# Mutating a minibinder against a Cryptococcaceae TUDOR domain protein

The starting design is a 93-residue helical minibinder, set against the hypervirulence associated protein TUDOR domain-containing protein from Cryptococcaceae. All structures and binding effects here are computed, not measured.

Target: MSAPNKPLQLDPSQIYLQVSHSVSQPPPNPITKTGHQLRYVGQVGELEGEGVWQVIRPDGQVVKRGEEDWTKGEKSVVEEVKKLQGVKGVKVMPEVKQRPKRSEF

Starting binder: SEEEEELSIEELENLKKKLNKIEELMEKNGKKYSPESILMMLQFVGFRLGIVPYEYEDEESPEEKYIALKNILETLRKIAEEKYRKAKEKANQ

Here is the predicted structure of the unmutated complex.
């Protein structure tokens, strides 16, 4: 899952959470009261305790930016994640253009 | 509100430490950490500080990219230090 020392490949059309957590293993993929699932994508480089989580709809499809059900449920999901054991902070990641790829990595 | 991004002293200390870590990675592990990896880490610190760092142009040389990354890092450090100073002053009132 995580690929240390390389940038995460994030789809700008999708919703991700930046979650600050203890250095211990993050909790299993939780399901919120709204039915959303959170899937751990990986750590941000070498920044201990900074993880990225993908938001998934109850039906198993990824949440796309602009979906009305997500817009309505966003705050509830964030508040539930903030209450999880080991979580110190949660921020919904803003839309960020993906860096152009270079073959010379 | 909780979305106003007022960071605690502890959060700001952790962010300052992360910026120091990123600087170390740029200086001591150059080739191991690509400019893109460094930028992503800086972006995530920036998100916590309420800033969305810009992308650099793809045609820039590796040296130019690292100069831009250093400038971003210094900008974020200044912001984090100012927020830290204000938080310390408020806590001492």
């Amino acid at each position: 899952m995580s690929a240390p020392n390389k940038p995460l490949q994030l789809d700008p059309s999708q919703i991700y959470l930046q979650v600050s957590h203890s250095v211990s293993q993050p909790p299993p993929n939780p399901i919120t009261k709204t039915g959303h699932q959170l899937r751990y994508v990986g750590q941000v480089g070498e920044l201990e305790g900074e993880g990225v989580w993908q938001v998934i709809r109850p039906d198993g499809q990824v949440v796309k930016r602009g979906e009305e059900d997500w817009t309505k449920g966003e705050k509830s999901v964030v508040e539930e994640v903030k209450k999880l054991q080991g979580v110190k902070g949660v921020k919904v990641m803003p839309e960020v253009k993906q860096r152009p790829k270079r073959s010379e990595f | 509100s909780e979305e106003e991004e007022e960071l605690s002293i502890e959060e700001l200390e952790n962010l300052k430490k992360k910026l120091n870590k990123i600087e170390e990675l740029m200086e001591k592990n150059g080739k191991k950490y690509s400019p893109e990896s460094i930028l992503m880490m800086l972006q995530f610190v920036g998100f916590r500080l309420g800033i969305v760092p810009y992308e650099y142009e793809d045609e820039e040389s590796p040296e130019e990219k690292y100069i831009a990354l250093k400038n971003i890092l210094e900008t974020l450090r200044k912001i984090a230090e100012e927020k830290y100073r204000k938080a310390k002053e408020k806590a001492n009132q």

On binder helix 1, Lys18 forms a salt bridge with target Glu50, while Ile22 and Leu25 lean on the target's Leu47 and Glu46. Helix 2 runs across the target, with Met40 on its Pro7 and Leu8, Met41 along its Val44 to Leu47 stretch, Phe44 and Phe47 around its Met93, and Arg48 at its Gln18 and Ser20. The following loop meets the target's basic tail, where binder Asp58 pairs with target Arg99 and Arg102.

Below, residues are the binder's unless marked as the target's.

## F44V + E57Y

F44V + E57Y may render the binder far more potent than the starting design, by prediction. Val44 keeps the backbone hydrogen bond to target Gln18, but no longer reaches target Val52 and Met93 as Phe44 did. In the loop, Glu57 had no stable partner, whereas Tyr57 lies along target Arg99 to Lys101 and hydrogen-bonds to the backbone there.

A smaller side chain may seat helix 2 better, and an aromatic ring suits long basic side chains, but either change could be responsible. This variant becomes the current lead.

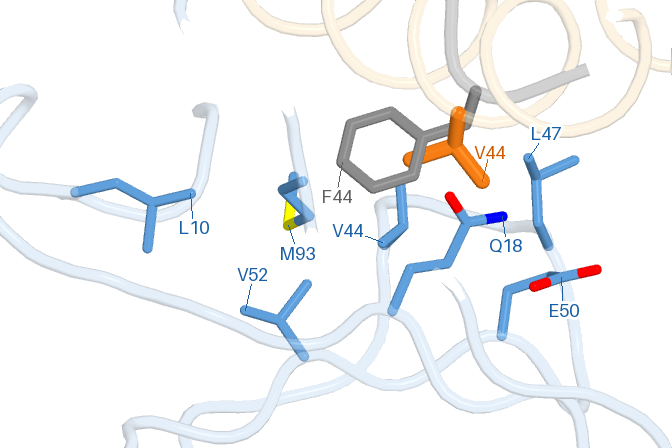
F44V near target Gln18, Val44 and Met93, with the old side chain gray, the new one orange and target residues blue. In every panel, a dashed line is a polar contact in that particular model; the text follows the consensus of the predictions, so the two can differ.

## K18S + S37I + Y57E + E60L

Taken as a set, K18S + S37I + Y57E + E60L appears to strongly disfavor predicted binding. No reliable pose emerges, so the new contacts are unknown. The mutations remove Tyr57's ring and the side chains that form salt bridges with target Glu50 (Lys18) and Arg99 (Glu60), and replace Ser37 beside target Pro7. Losing several anchors at once is a plausible cause.

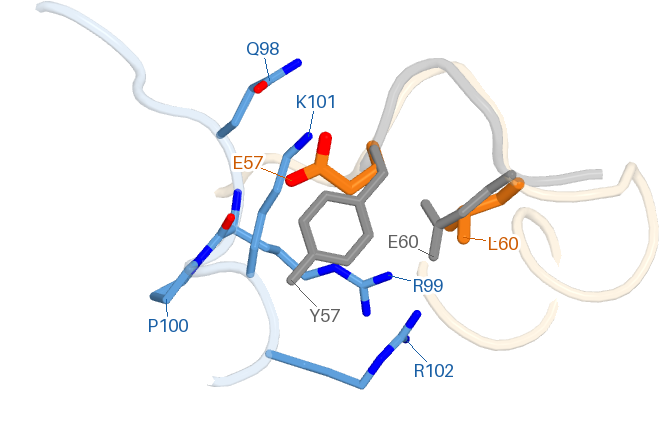
Y57E and E60L beside target Gln98 to Arg102, with the variant laid onto the earlier pose.

## E3M + E60L

Against the current lead, the E3M + E60L variant loses on predicted affinity. Glu3 and Glu60 paired with target Lys91 and Arg99, and neither greasy replacement finds a lasting contact. Tyr54 also leaves target Arg99. The lost charge pairing probably matters, though the two sites cannot be separated.

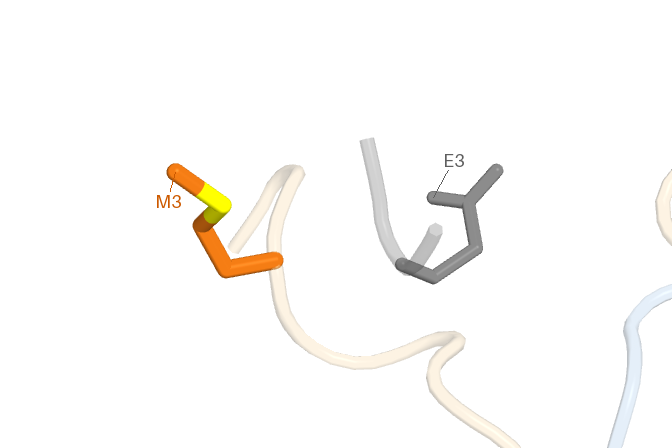
E3M, with the old binder laid onto the new pose and no target residue close enough to draw.

## S37Y + M40Q + F47N + D58P

Should the binder carry S37Y + M40Q + F47N + D58P, its affinity is predicted to rise. Ser37 touched only target Pro7, while Tyr37 spans the target's Asn5 to Pro7, Gly45 and Glu46, taking over the hydrogen bond to the latter from Tyr33. Gln40 covers less surface than Met40 but hydrogen-bonds to the backbone of target Leu8.

Asn47 gives up Phe47's packing on target Met93 and Val96 for hydrogen bonds to target Gln18 and the backbone of target Val92. Pro58 rests on target Gln98, to which Asp58 had hydrogen-bonded. Amides are good partners for exposed backbone, which may explain part of the gain. All four mutations carry forward.

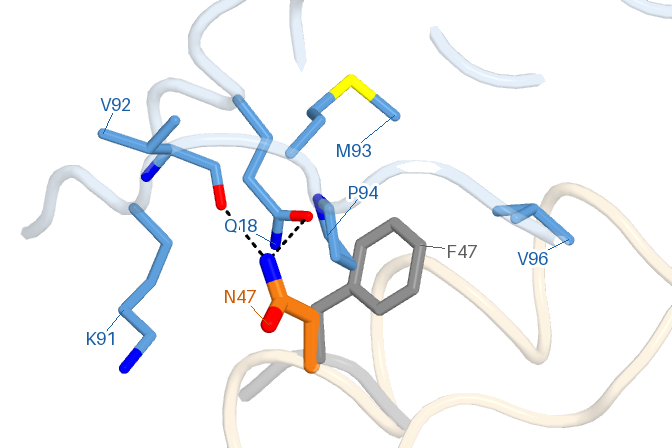
F47N among target Gln18, Lys91, Val92 and Met93.

## Y37L + E55L

Y37L + E55L may leave the binder about as potent as the current lead in the model. Leu37 holds target Asn5 to Pro7 but lets go of target Glu46, which Tyr33 picks up again, perhaps in compensation. Leu55 loses Glu55's backbone hydrogen bonds to target Lys97 and Arg99 at no evident net cost. The lead stands.

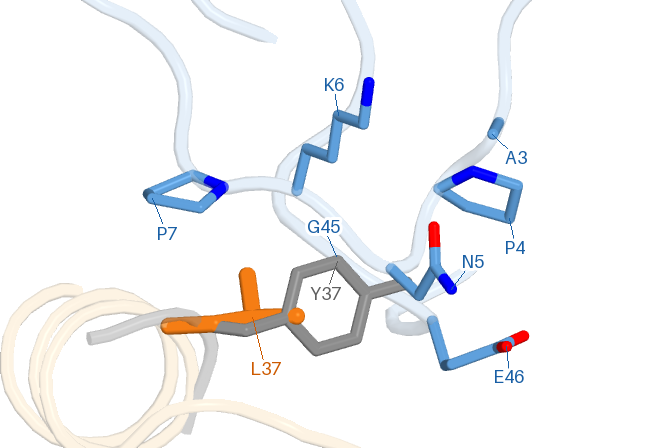
Y37L beside target Asn5, Pro7 and Glu46.

## K31R + E36D

Taken together, K31R + E36D appears binding-neutral in the prediction. Position 31 stays off the target with either basic residue, and the shorter Asp36 only grazes target Pro7, where Glu36 packed. That contact seems peripheral.

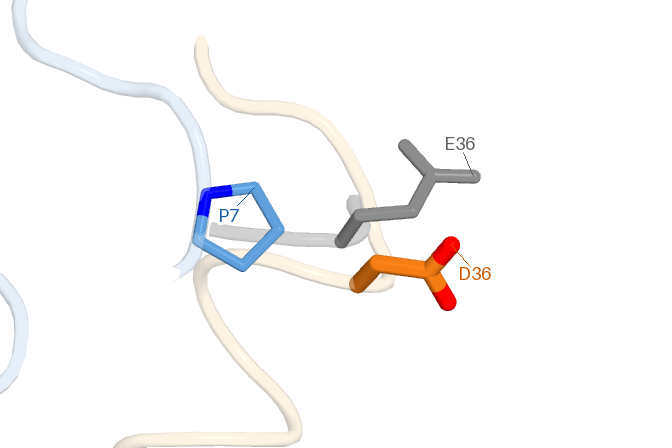
E36D next to target Pro7.

## M41F + Q43N + Y54N + P58D

Against the current lead, the M41F + Q43N + Y54N + P58D variant loses heavily on computed affinity. Phe41 touches the same target residues as Met41, and position 43 was hardly engaged. The clearer change is in the loop: Asn54 abandons Tyr54's packing along target Lys97 to Pro100, and Asp58 only brushes the tail.

Tyr37 also loses its hydrogen bond to target Glu46, so a poor fit of the rigid Phe41 could contribute alongside the loosened loop.

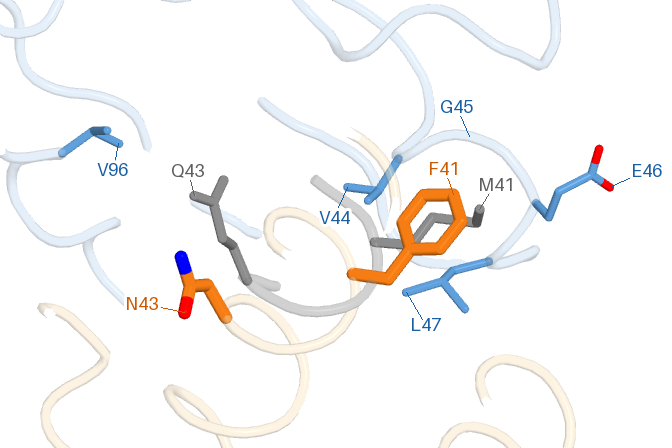
M41F and Q43N with target Val44 to Leu47 and Val96.

## R48W + E55G

Should the binder carry R48W + E55G, its modelled affinity will rise. In the current lead, Arg48 only skims the target's strands. Trp48 settles across target Gln18, Ser20 and Gly89 to Lys91, and hydrogen-bonds to target Glu50. An indole offers a broad face plus an NH donor, a good match for a flat, partly polar patch.

Gly55 retains a backbone hydrogen bond to target Arg99 while losing Glu55's contact with target Val96. Tryptophan looks the likelier contributor, and both mutations enter the new lead.

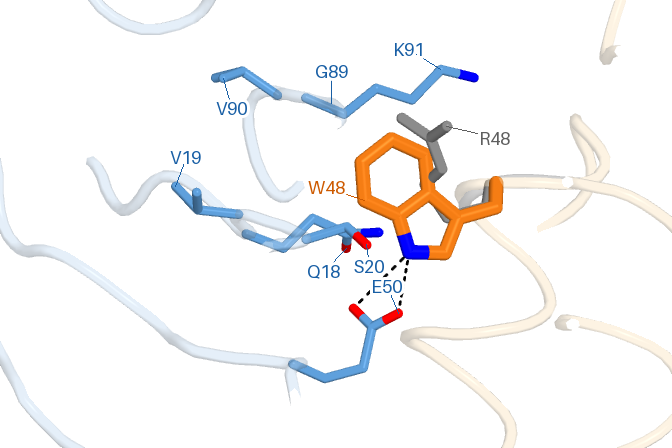
R48W against target Gln18, Ser20, Glu50 and Gly89 to Lys91.

## E2Q + Q43M

E2Q + Q43M may leave predicted potency about where the current lead has it. Position 2 shifts from a glancing contact with target Lys75 to one with target Glu74, and Met43 loses Gln43's faint touch on target Val96. Neither site was doing much.

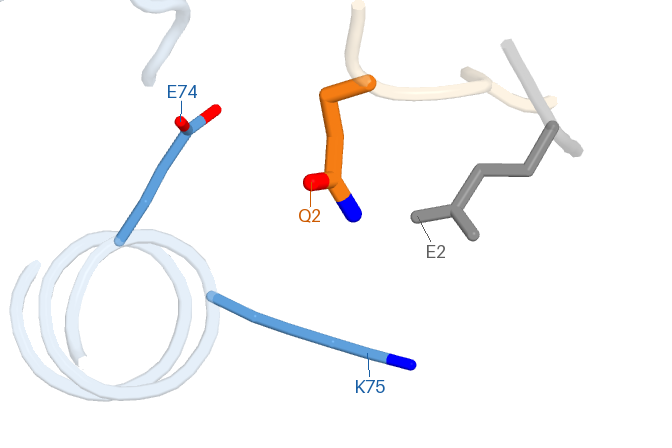
E2Q near target Glu74 and Lys75, with the old binder laid onto the new pose.

## N14D + V52I

As a pair, N14D + V52I appears neutral for modelled binding. Ile52 sits on target Pro94 just as Val52 did. Asp14 puts a negative charge near target Glu50, where Asn14 made no contact, but no net penalty shows.

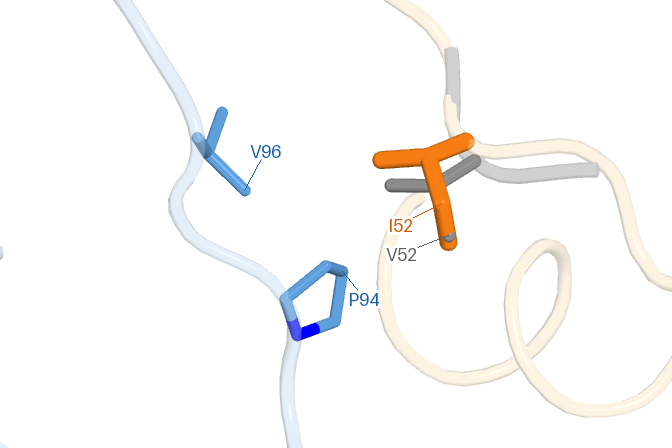
V52I beside target Pro94 and Val96.

## E11Q + N14D

Against the current lead, the E11Q + N14D variant ties on predicted affinity. Gln11 hydrogen-bonds to the backbone of target Lys88, which Glu11 scarcely reached, and Asp14 again sits near target Glu50. The effects may cancel, or both may simply be small at this edge.

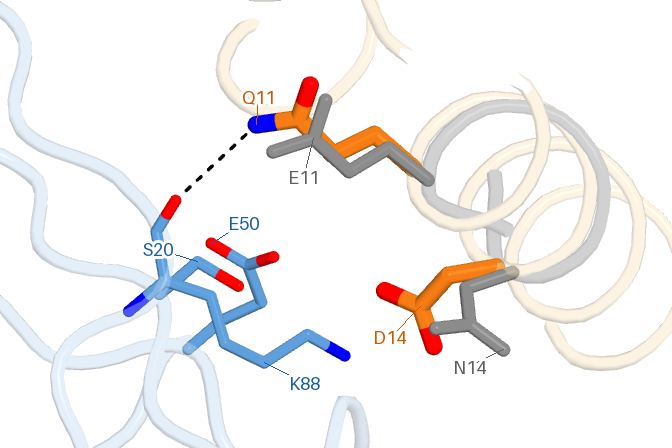
N14D and E11Q near target Ser20, Glu50 and Lys88.

## Q40G + Q43F + V44L + N47I

Should the binder carry Q40G + Q43F + V44L + N47I, its affinity is expected to fall sharply. Gly40 loses Gln40's packing and its hydrogen bond to the backbone of target Leu8, and glycine also tends to weaken a helix. Ile47 still packs on target Gln18 but makes none of Asn47's hydrogen bonds.

Phe43 gains contact with target Val96, and Leu44 with target Gln18 and Glu50. The extra nonpolar contact apparently cannot replace the polar anchors, and the bulk at 44 may itself be unwelcome.

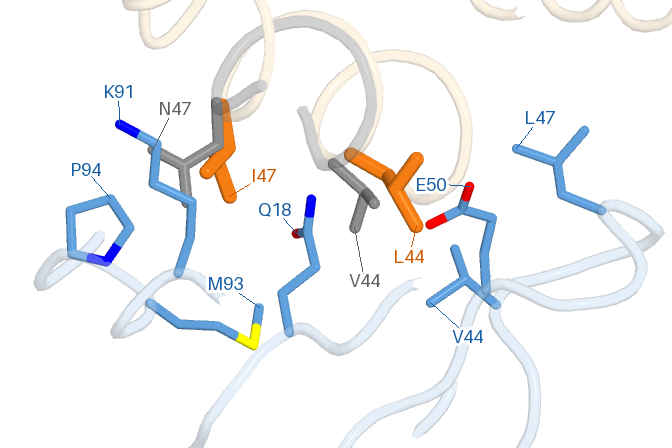
N47I and V44L among target Gln18, Glu50, Lys91 and Pro94.

## Q43L + W48R

Q43L + W48R may render the binder less potent than the current lead, as modelled. Leu43 gains packing on target Val96, but Arg48 offers only a hydrogen bond to target Ser20 in place of Trp48's broad coverage. Since position 43 tolerated methionine, the missing indole is the likelier cause.

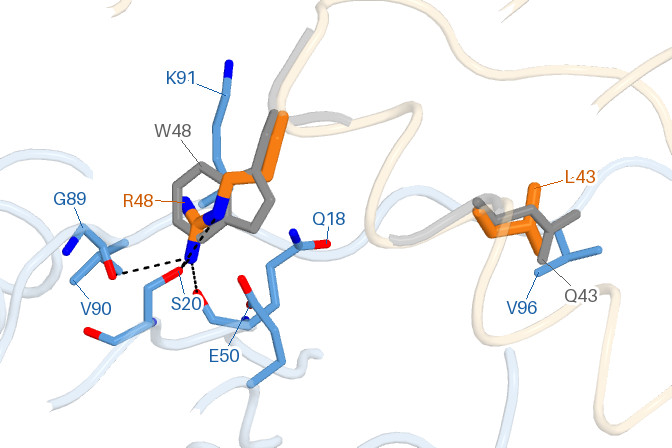
W48R and Q43L with target Ser20, Glu50, Lys91 and Val96.

## M41I + V44M

Taken together, M41I + V44M appears to disfavor computed binding by a wide margin. Branched Ile41 loses Met41's contact with target Gly45 and Glu46. Met44 reaches target Val52 and Met93, much as the original Phe44 did, while Tyr37 shifts on target Glu46 and Trp48 stops packing on target Glu50. This suggests helix 2 sits less well, through either mutation or both.

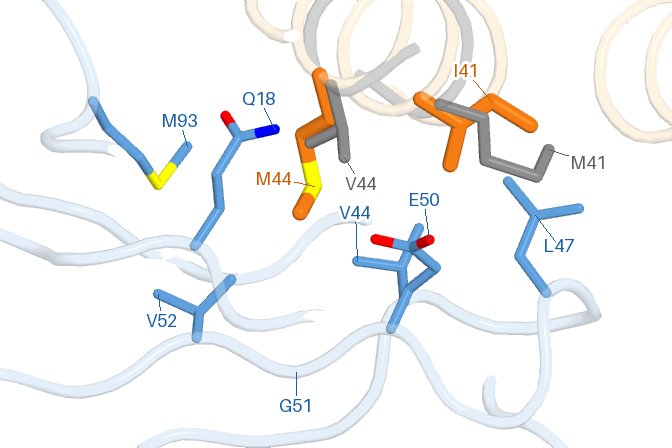
V44M and M41I near target Val44, Leu47, Val52 and Met93.

## E4A + L25F

Against the current lead, the E4A + L25F variant draws level on modelled affinity. Position 4 is off the interface either way, and Phe25 leans on target Glu46 as Leu25 did, so the ring finds nothing new.

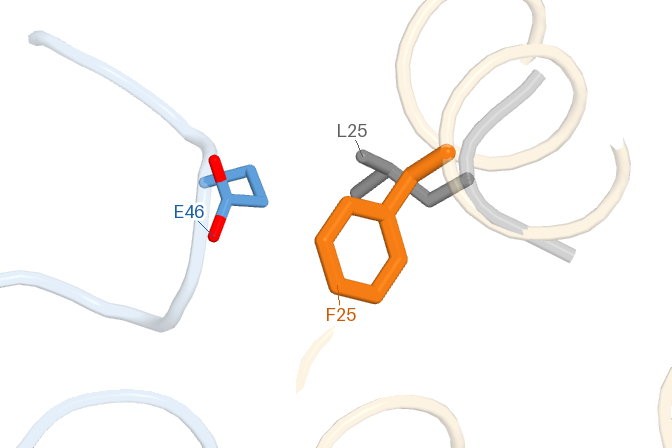
L25F beside target Glu46.

## Y37K + Q40S + M41S + Y57P

Should the binder carry Y37K + Q40S + M41S + Y57P, its predicted affinity will drop steeply. Lys37 stays on target Asn5 to Pro7 but loses target Glu46. Ser40 falls short of target Leu8, and Ser41 keeps only target Leu47. Pro57 hardly meets the tail, where Tyr57 held target Arg99 and Arg102. With helix and loop thinned together, no single mutation can be blamed.

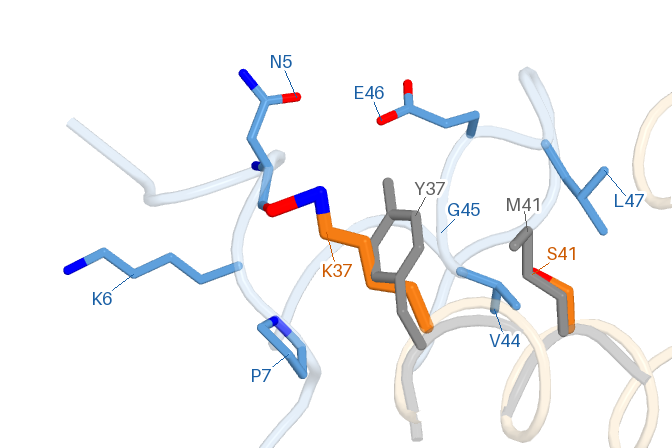
Y37K and M41S with target Asn5 to Pro7 and Val44 to Leu47.

## E2H + Y57W

E2H + Y57W may leave the binder equally potent, going by the prediction. His2 loses a marginal contact with target Lys75. Trp57 lacks Tyr57's hydrogen bond to target Arg99 but still packs on both target arginines and adds target Pro100. The aromatic face seems to matter more than the hydroxyl.

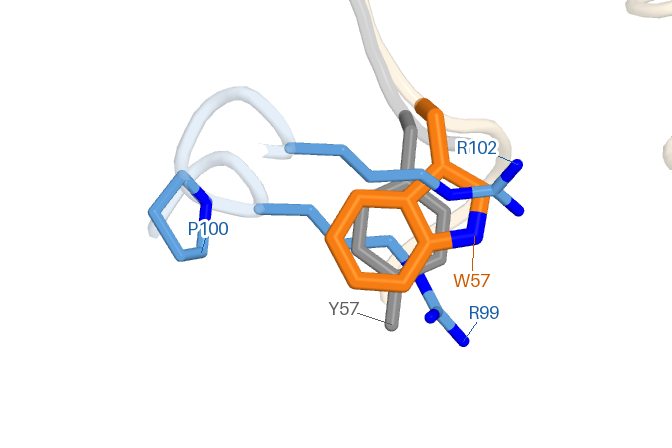
Y57W against target Arg99, Pro100 and Arg102.

## M41I + W48N

In combination, M41I + W48N appears to weaken predicted binding greatly. Asn48 hydrogen-bonds to target Gln18 but leaves the rest of Trp48's patch uncovered. Ile41 loses target Val44 and Glu46, and Ile22 slips off target Leu47. Both variants containing M41I fare badly, though neither isolates it.

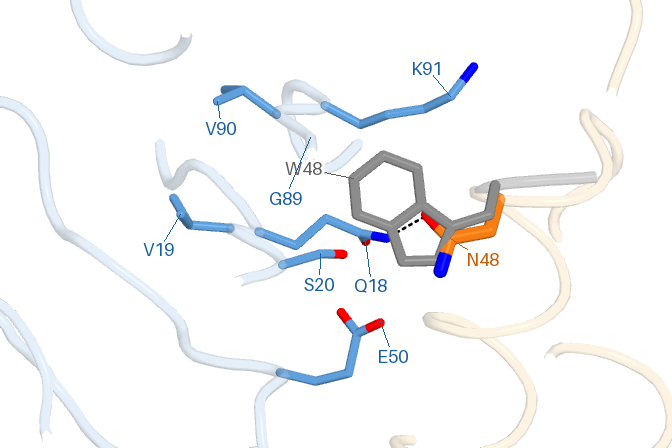
W48N near target Gln18, Ser20, Glu50 and Lys91.

## The best design and what this target wants

The best design carries S37Y + M40Q + F44V + F47N + R48W + E55G + E57Y + D58P. It is predicted to bind far better than the start, with a confidently modelled interface.

Final binder: SEEEEELSIEELENLKKKLNKIEELMEKNGKKYSPEYILQMLQVVGNWLGIVPYGYYPEESPEEKYIALKNILETLRKIAEEKYRKAKEKANQ

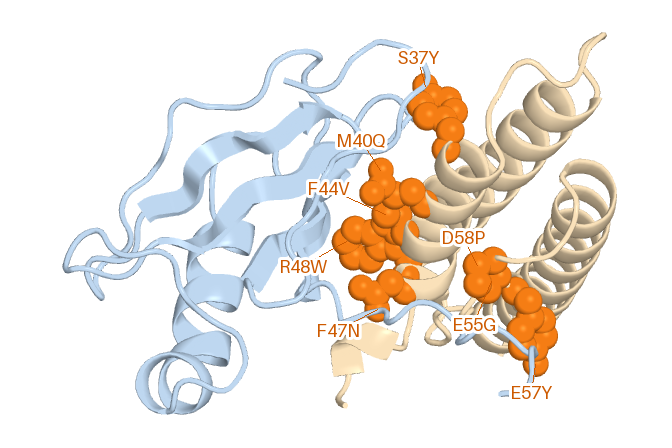
The final complex, with the target pale blue, the binder pale orange and changed side chains as orange spheres.

The predictions favor a helix 2 that mixes close packing with hydrogen bonds. They prefer flexible Met41 along target Val44 to Leu47, compact Val44 on the binder, and broad Trp48 over the target's strands. Amides at 40 and 47 suit the backbone of target Leu8 and Val92, and Tyr37 bridges target Pro7 and Glu46, although a variant with leucine there ties.

On the target's basic tail, they favor aromatics: Tyr54, and tyrosine or tryptophan at 57. Lys18's salt bridge to target Glu50 is retained, while positions 2, 4, 11, 14, 25, 31, 36 and 52 tolerate the substitutions tried.

The predictions argue against replacing Met41, enlarging position 44, shrinking 40 or 48, making 47 greasy, removing the loop aromatics, or swapping charge-paired glutamates for hydrophobic residues. These preferences all come from combined mutations, so each is an inference about its position.